The starting design is a helical minibinder of 89 residues, set against an adenine deaminase C-terminal domain-containing protein from Peribacillus. All structures and binding effects described here are computed, and none has been measured.

Target sequence: MISEVDFQIPLNNRKANIIEINANSLVTRHLTDEVKIDKNGAFETSIDRNLLKLAVIERHHMTHNIGLGIVKGLGLTSRAIATTVSHDSHNLINAGANDADMLAAAEVISAIQGGVVIISHGKILAALELPLAG

Starting binder: MSKKKKKEIKKLLKKAFPKKIIKKLRKNKKKFAEVIETAFKDNLEFLKKLNSPKALAEAFEKYKDDPPVQAAYLFVPLYFAYKLFKDEN

Co-folded model of the target and the binder:
Amino acid sequence: MISEVDFQIPLNNRKANIIEINANSLVTRHLTDEVKIDKNGAFETSIDRNLLKLAVIERHHMTHNIGLGIVKGLGLTSRAIATTVSHDSHNLINAGANDADMLAAAEVISAIQGGVVIISHGKILAALELPLAG
Amino acid sequence: MSKKKKKEIKKLLKKAFPKKIIKKLRKNKKKFAEVIETAFKDNLEFLKKLNSPKALAEAFEKYKDDPPVQAAYLFVPLYFAYKLFKDEN
């Protein structure tokens, strides 16, 4: 079962690897830059720098493996987006400005069995249901 | 938008999404548009700068074995799908 703590990204120092989506670049770049950390030593999102959390959640029967990252360039504010529309239907792709909305987005997309979901302050702002059963 | 740009977007979408998903997004394009507009309405100026779907399709192929990069890239093709479907109607 996934919880908010599963979205924490611990950092031993303030340097982090960032996946940048650059409008003028032909290729996604990997950056190393200083970021904010919270009181627990975990990465803190930065809306003004367009730094958000990224999660890849594997939908296994017994384990919920979560790959975490930091993404720059999506432009989301105060919300989370989740989707299962990639070529790998076993993965839920999640990006967001805060952990609570990212958790809610993952829970909603699991309940509708796939699609695209936007969550803000725990509420569904928009959803498209695309269930995997075919 | 131009015929060349539409062709580039279609190629990008095939790289990013299964064919069945592209078909379903197109059949549900009104609701899909609402979702994308909701997700990115506060940052439309950034999205308007995204103008090279061919480069993104090439990046998808280059980074196909890098799941975090693939995941980060997935949201940009959703925007291009939105642009394509909106232009068709």

The binder's fifth helix lies across the target's strands, reaching nonpolar residues such as Ile81 and Ile93. Its second helix follows target residues Leu125 to Leu128, while the end of its first helix meets the target loop from Val85 to His87. Each candidate is made from, and compared with, the baseline: the best design so far.

## Candidate 1: position 17

Editing binder Phe17 to Met is predicted to impair binding severely. In the baseline, this loop residue rests against target Val85 and hydrogen-bonds through its backbone to target His87. The candidate cannot be placed reliably, so its contacts are unknown. A flexible methionine may brace the loop less well than a rigid ring. The baseline stays.

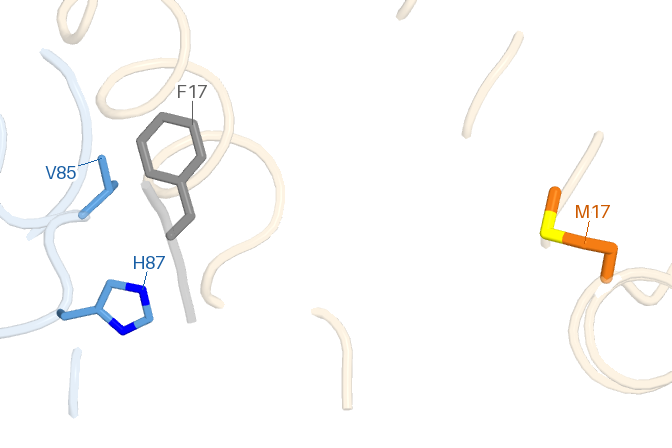
Phe17 to Met, overlaid on the baseline pose, with the old side chain gray, the new one orange, and target Val85 and His87 blue. Dashes in these pictures mark polar contacts in a single prediction; the text follows the consensus of the predictions, so the two can differ.

## Candidate 2: position 71

With binder Ala71 to Gly, predicted affinity is essentially unchanged. The alanine, in the fifth helix, sits against target Leu54 and Ile93; glycine only grazes these and Val56. The methyl group apparently contributes little on balance, and the edit is not kept.

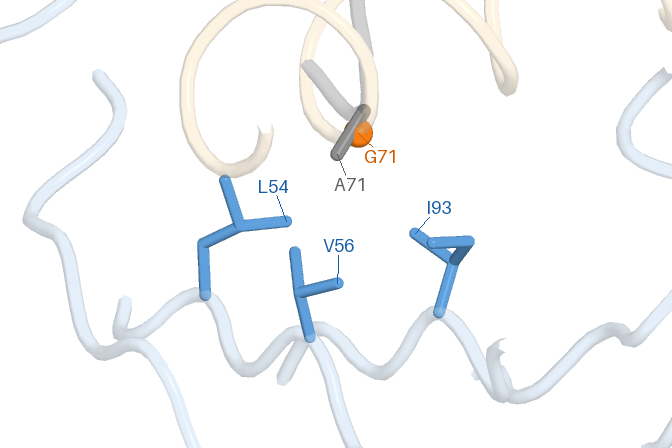
Ala71 to Gly beside target Leu54, Val56 and Ile93.

## Candidate 3: position 16

Binder Ala16 to Val, in the first helix, is about level with the baseline by the score. Valine gains a backbone-to-backbone hydrogen bond with target His87, but binder Lys14 and Lys15 lose their backbone bonds to that residue. This looks like an even exchange, and alanine stays.

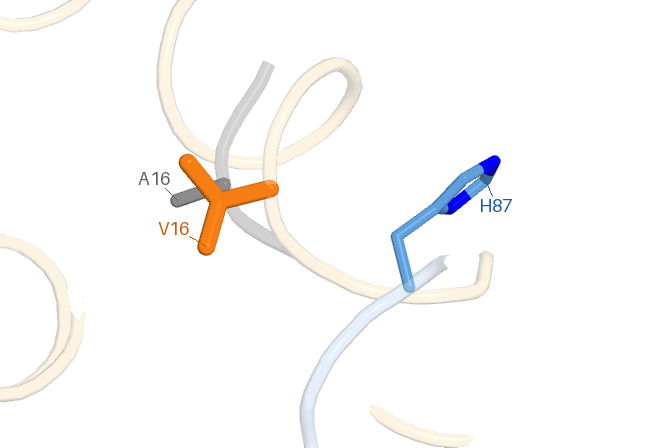
Ala16 to Val next to target His87.

## Candidate 4: positions 17, 41 and 74

Combining Phe17 to Met, Lys41 to Ile and Leu74 to Thr is expected to give a much weaker binder. Beforehand, binder Lys41 skims target Arg79 from a loop, and binder Leu74, in the fifth helix, leans on target Ser86 and Ile93. No dependable pose emerges afterward. Met17 had that effect alone, so the other edits cannot be judged, and all three are dropped.

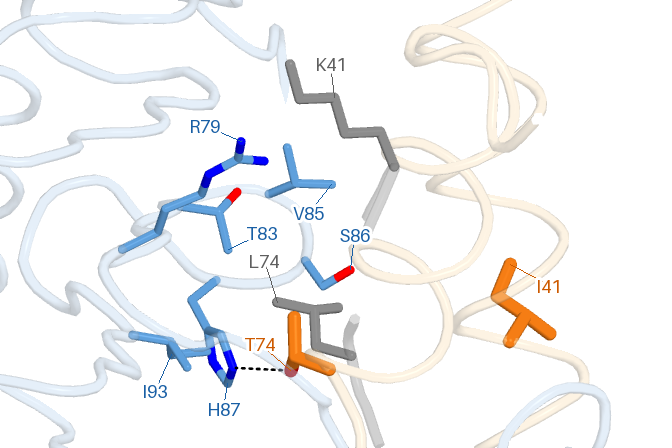
Leu74 to Thr and Lys41 to Ile, with target Arg79, Ser86 and Ile93.

## Candidate 5: positions 17, 69 and 73

When the binder takes Phe17 to Met, Val69 to Lys and Tyr73 to Leu, predicted affinity falls sharply. In the baseline's fifth helix, Val69 touches target His30 and Tyr73 hydrogen-bonds to target Thr28. A leucine side chain cannot form that bond, but the new placement is uncertain and Met17 could account for the result by itself. Nothing is carried forward.

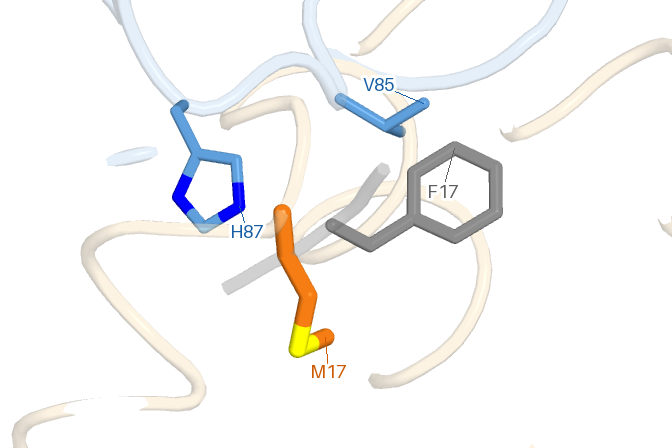
Phe17 to Met, superimposed on the baseline pose near target Val85 and His87.

## Candidate 6: positions 42, 71 and 78

The binder edits Asp42 to Tyr, Ala71 to Val and Leu78 to Val are together far inferior by the score. Binder Asp42, in a loop, forms a salt bridge with target Arg79 and a hydrogen bond with target Thr77; binder Leu78 only brushes target Val85. Tyrosine removes the charge, and Val71 might crowd target Leu54 and Ile93. Without a reliable pose, both explanations remain guesses. The baseline holds.

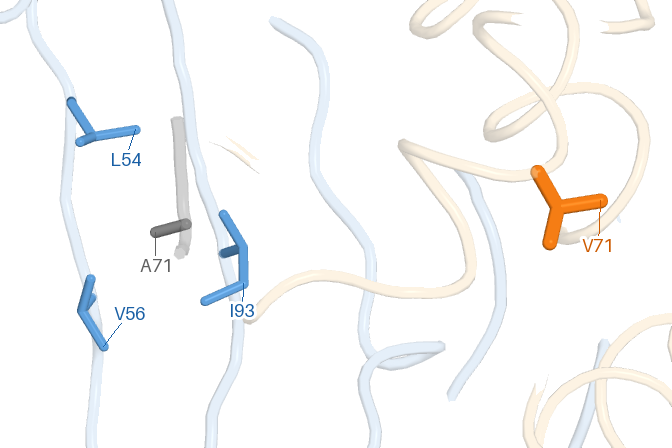
Ala71 to Val, overlaid on the baseline pose among target Leu54, Val56 and Ile93.

## Candidate 7: position 24

Binder Lys24 to Phe is predicted to impair binding greatly. The lysine, in the second helix, lies against target Leu130, a neighbor that might seem to suit an aromatic ring. Yet the candidate finds no convincing placement, and the old contacts do not explain why. Lysine is retained.

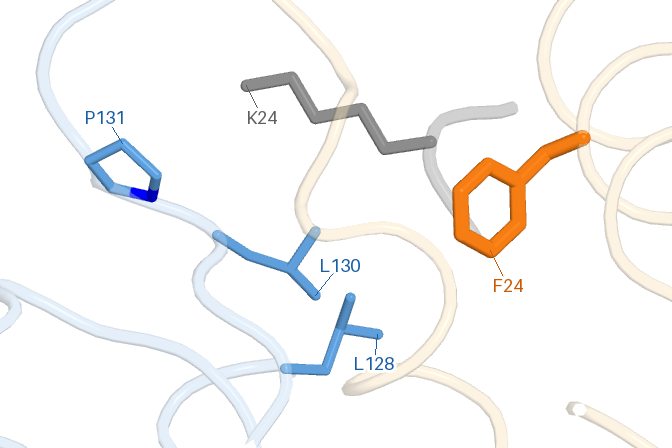
Lys24 to Phe, placed on the baseline pose by target Leu128, Leu130 and Pro131.

## Candidate 8: position 49

Changing binder Lys49 to Leu leaves predicted affinity about where it was. From the third helix, lysine scarcely reaches target Ala23, whereas leucine settles against both Ala23 and Ile21 of the target. The added nonpolar contact brings no clear benefit, so the edit is set aside.

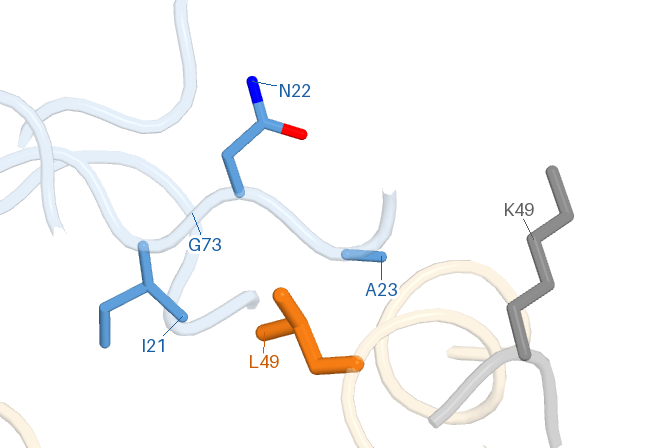
Lys49 to Leu near target Ile21 and Ala23, with the old binder laid onto the new pose.

## Candidate 9: positions 28, 40 and 73

A candidate with Asn28 to Leu, Phe40 to Arg and Tyr73 to Ser is expected to be a far weaker binder. In the baseline's second helix, Asn28 meets target Leu128 and Phe40 meets target Leu76. Arginine would bring charge to a nonpolar contact, and serine may be too short to reach target Thr28 as tyrosine does. The pose is too uncertain to test either idea, and the edits are discarded.

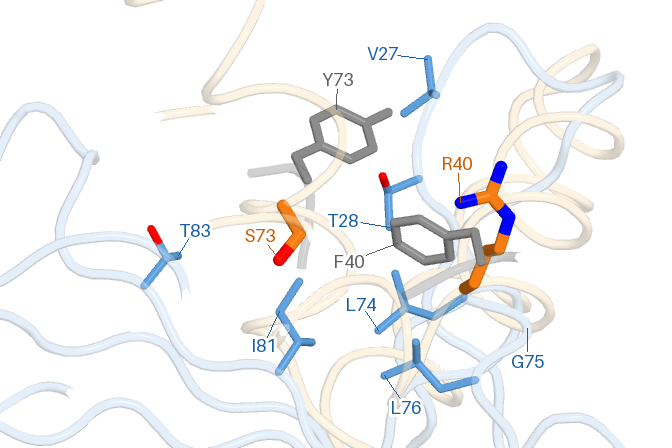
Phe40 to Arg and Tyr73 to Ser, overlaid on the baseline pose with target Thr28, Gly75 and Leu76.

## Candidate 10: position 74

Binder Leu74 to Asn is predicted to improve binding. Asparagine keeps leucine's contacts with target Ser86 and Ile93 and adds a hydrogen bond to the backbone of target Val85. Nearby, backbone bonds to target His87 rearrange, with binder Ala16 gaining one and Lys14 and Phe17 losing theirs. The likely advantage is that an amide of roughly leucine's size fills the same space while pairing with a polar backbone group in the target loop. This candidate becomes the baseline.

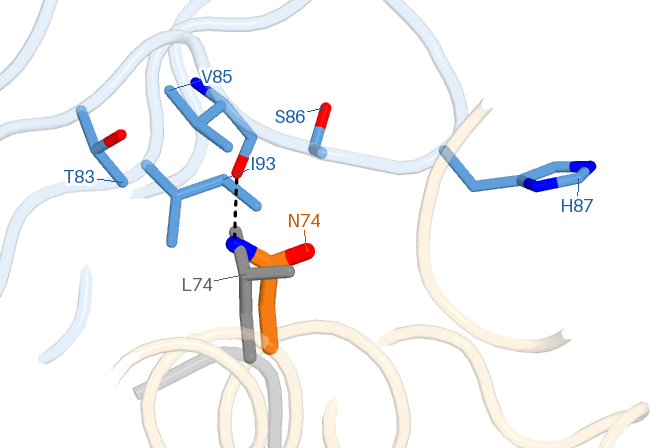
Leu74 to Asn with target Val85, Ser86, His87 and Ile93.

## Candidate 11: positions 24, 69 and 73

Together, binder Lys24 to Leu, Val69 to Thr and Tyr73 to Met make little difference to predicted affinity. Leu24 gives up a hydrogen bond to the backbone of target Pro131. Met73 still touches target Thr28 but no longer bonds to it, while Thr69 gains a hydrogen bond to target His30. Gains and losses may cancel, and the edits are not adopted.

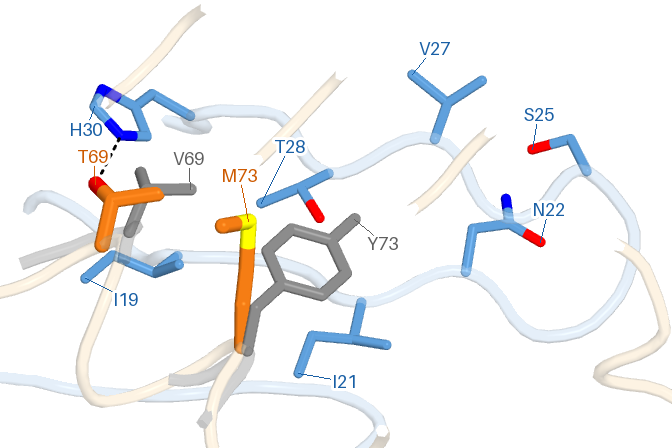
Tyr73 to Met and Val69 to Thr facing target Ile21, Thr28 and His30.

## Candidate 12: positions 68, 74 and 75

With Pro68 to Ala, Asn74 to Phe and Phe75 to Tyr in the binder's fifth helix, predicted affinity falls. Position 68 remains in marginal contact. Phe74 touches more of the target but loses the bond to its Val85 backbone, while Tyr75 adds hydrogen bonds to the backbone of target Ile81, Ile93 and Asn94. Losing the amide or burying a hydroxyl may outweigh these additions, though neither is isolated here. The baseline stands.

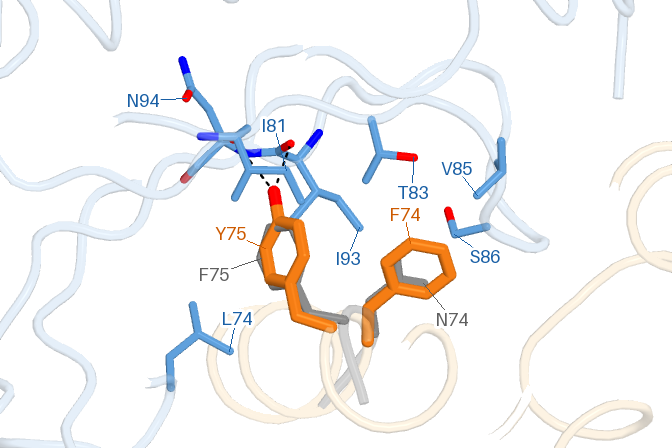
Phe75 to Tyr and Asn74 to Phe among target Ile81, Val85, Ile93 and Asn94.

## Candidate 13: position 46

By the score, binder Phe46 to Tyr roughly ties with the baseline. This third-helix ring shifts from target Leu74 and Gly75 to Gly73 and gains a hydrogen bond to the backbone of target Ile21. Elsewhere, binder Tyr63 loses its bond to the backbone of target Thr28, possibly offsetting the gain. Phenylalanine stays.

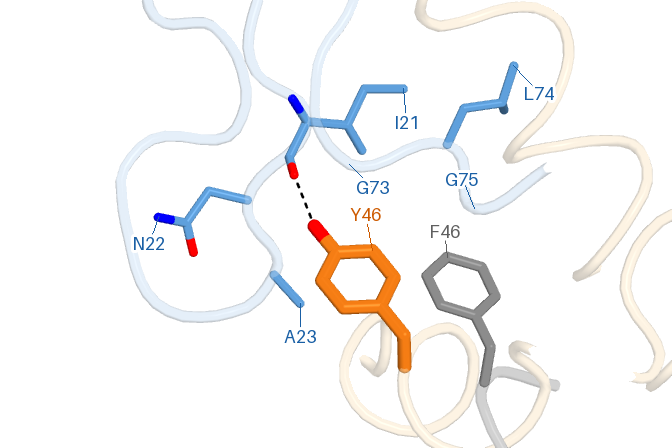
Phe46 to Tyr beside target Ile21, Gly73, Leu74 and Gly75.

## Candidate 14: position 74

Editing Asn74 to His is expected to make a weaker binder. Histidine preserves the contacts with target Ser86 and Ile93 but lacks the hydrogen bond to the Val85 backbone. This single edit suggests that polarity is not enough: the shape and reach of the amide seem to matter. Asparagine is kept.

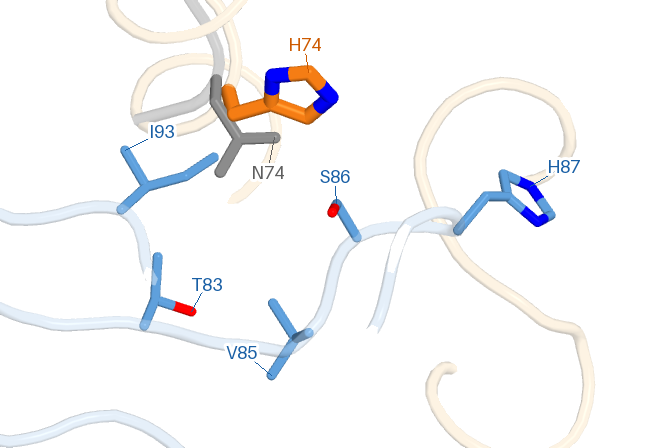
Asn74 to His alongside target Val85, Ser86 and Ile93.

## Candidate 15: positions 52, 71 and 75

After binder Ser52 to Asp, Ala71 to Gly and Phe75 to Leu, predicted affinity rises. Leu75 still meets target Leu74, Ile81 and Ile93 but withdraws from Thr83, Asn94 and Ala95. In a binder loop, Asp52 loses serine's bond to the backbone of target Asn24. Gly71, neutral by itself earlier, keeps only faint contacts.

A smaller nonpolar residue at position 75 may let the helix sit more comfortably, but the contacts do not clearly explain the gain, and no single edit can be credited. All three enter the baseline.

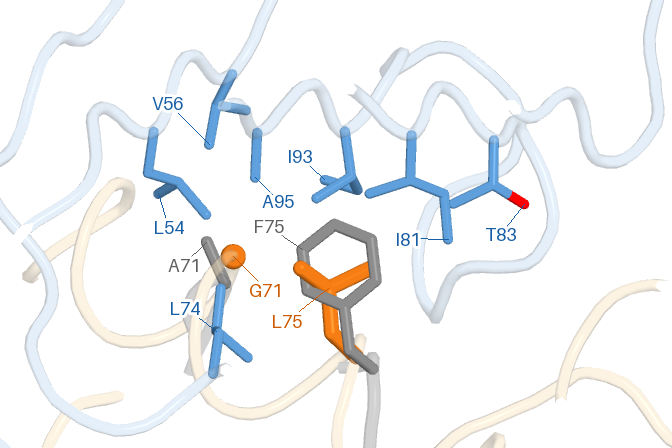
Phe75 to Leu and Ala71 to Gly against target Leu54, Leu74, Ile81 and Ile93.

## Candidate 16: positions 15, 56 and 63

The binder carrying Lys15 to Val, Leu56 to Val and Tyr63 to Gln is superior by the score. In its fourth helix, Leu56 has no lasting contact with the target, whereas Val56 nestles against target Asn24, Ser25 and Leu26. Binder Val15 preserves the backbone bond to target His87, and loop residue Gln63 gives up tyrosine's light contacts around target Thr28. The compact valine's fit at position 56 is a plausible cause, though it is not tested alone. This is the new baseline.

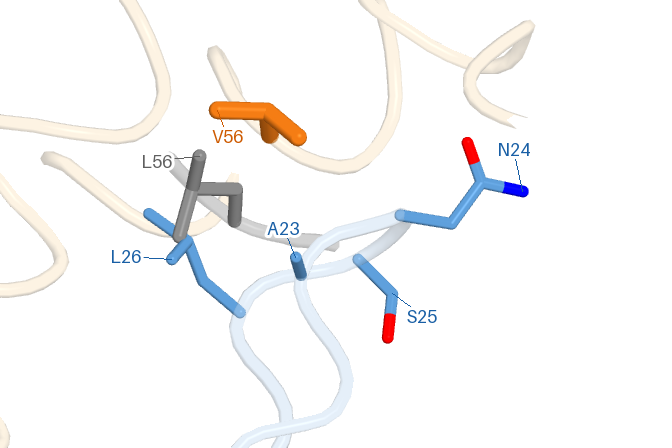
Leu56 to Val next to target Asn24, Ser25 and Leu26.

## Candidate 17: positions 17, 68 and 69

Binder Phe17 to Met, Pro68 to Ala and Val69 to Lys are jointly predicted to impair binding heavily. Met17 keeps target Val85 but loses Ser86. Binder Pro68 by now rests on target Ile19, Gly69 and Val71, while alanine only skirts Ile19 and Leu54. Lys69 loosens the contact with target Thr28. Packing thins at every edited site, and the result fits the earlier outcomes with Met17. None of the edits is kept.

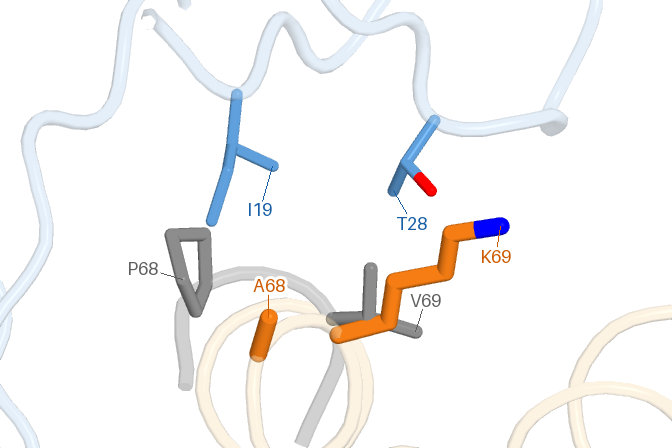
Pro68 to Ala and Val69 to Lys near target Ile19 and Thr28, with the old binder laid onto the new pose.

## Candidate 18: positions 56, 68 and 74

With binder Val56 to Leu, Pro68 to Leu and Asn74 to Thr, predicted affinity falls steeply. Leu56 loses touch with target Asn24 through Leu26, and binder Leu68 shifts from target Val71 toward target Gly67 and Leu68. Thr74 lacks asparagine's hydrogen bond, which in this baseline goes to the backbone of target His87. Each change could contribute, and the baseline is unchanged.

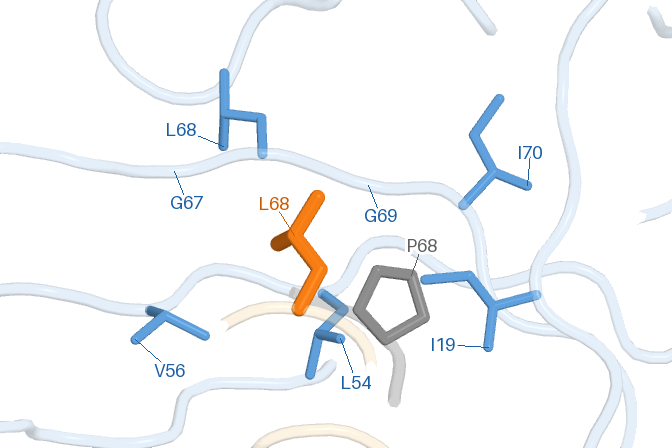
Pro68 to Leu with target Ile19, Gly67, Leu68 and Gly69.

## The resulting design

Candidate 16 is the best overall and is expected to be a much stronger binder than the starting design. It carries Lys15 to Val, Ser52 to Asp, Leu56 to Val, Tyr63 to Gln, Ala71 to Gly, Leu74 to Asn and Phe75 to Leu, and its interface is modelled with confidence.

Final binder: MSKKKKKEIKKLLKVAFPKKIIKKLRKNKKKFAEVIETAFKDNLEFLKKLNDPKAVAEAFEKQKDDPPVQGAYNLVPLYFAYKLFKDEN

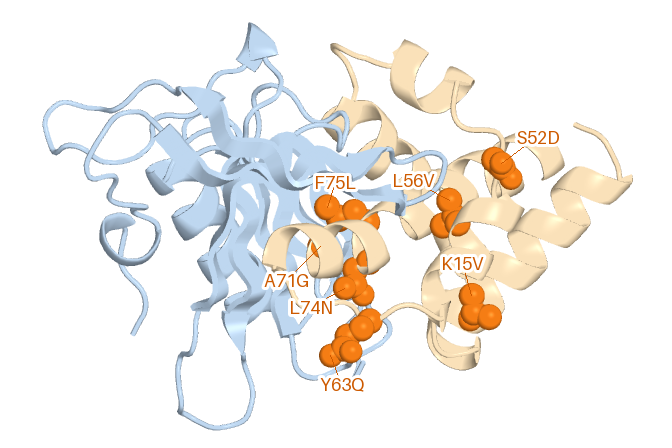
The whole final complex, with the target pale blue, the binder pale orange and the side chains that differ from the start as orange spheres.

The predictions are clearest around the target loop from Val85 to His87. They favor asparagine at binder position 74, where it can bond to the loop's backbone, and phenylalanine over methionine at position 17. Single edits support both choices.

With less certainty, since the evidence comes from combined edits, they favor modestly sized nonpolar residues: leucine at 75 against target Ile93, valine at 56 against target Asn24 through Leu26, and proline at 68 against target Ile19. The modelled interface also rests on binder Phe32, Val35 and Ala39 covering the nonpolar patch around target Ile118 and Leu128, on binder rings at 40 and 46 near target Gly75, and on binder Asp42 pairing with target Arg79.

The predictions argue against methionine at binder position 17, phenylalanine at 24 and any tested replacement for Asn74, and more tentatively against adding charge at 40 or removing it at 42. Extra contacts at 46 and 49 bring no clear gain. What they favor is well-fitted nonpolar packing on the target's strands, with an amide placed to meet the backbone of the neighboring loop.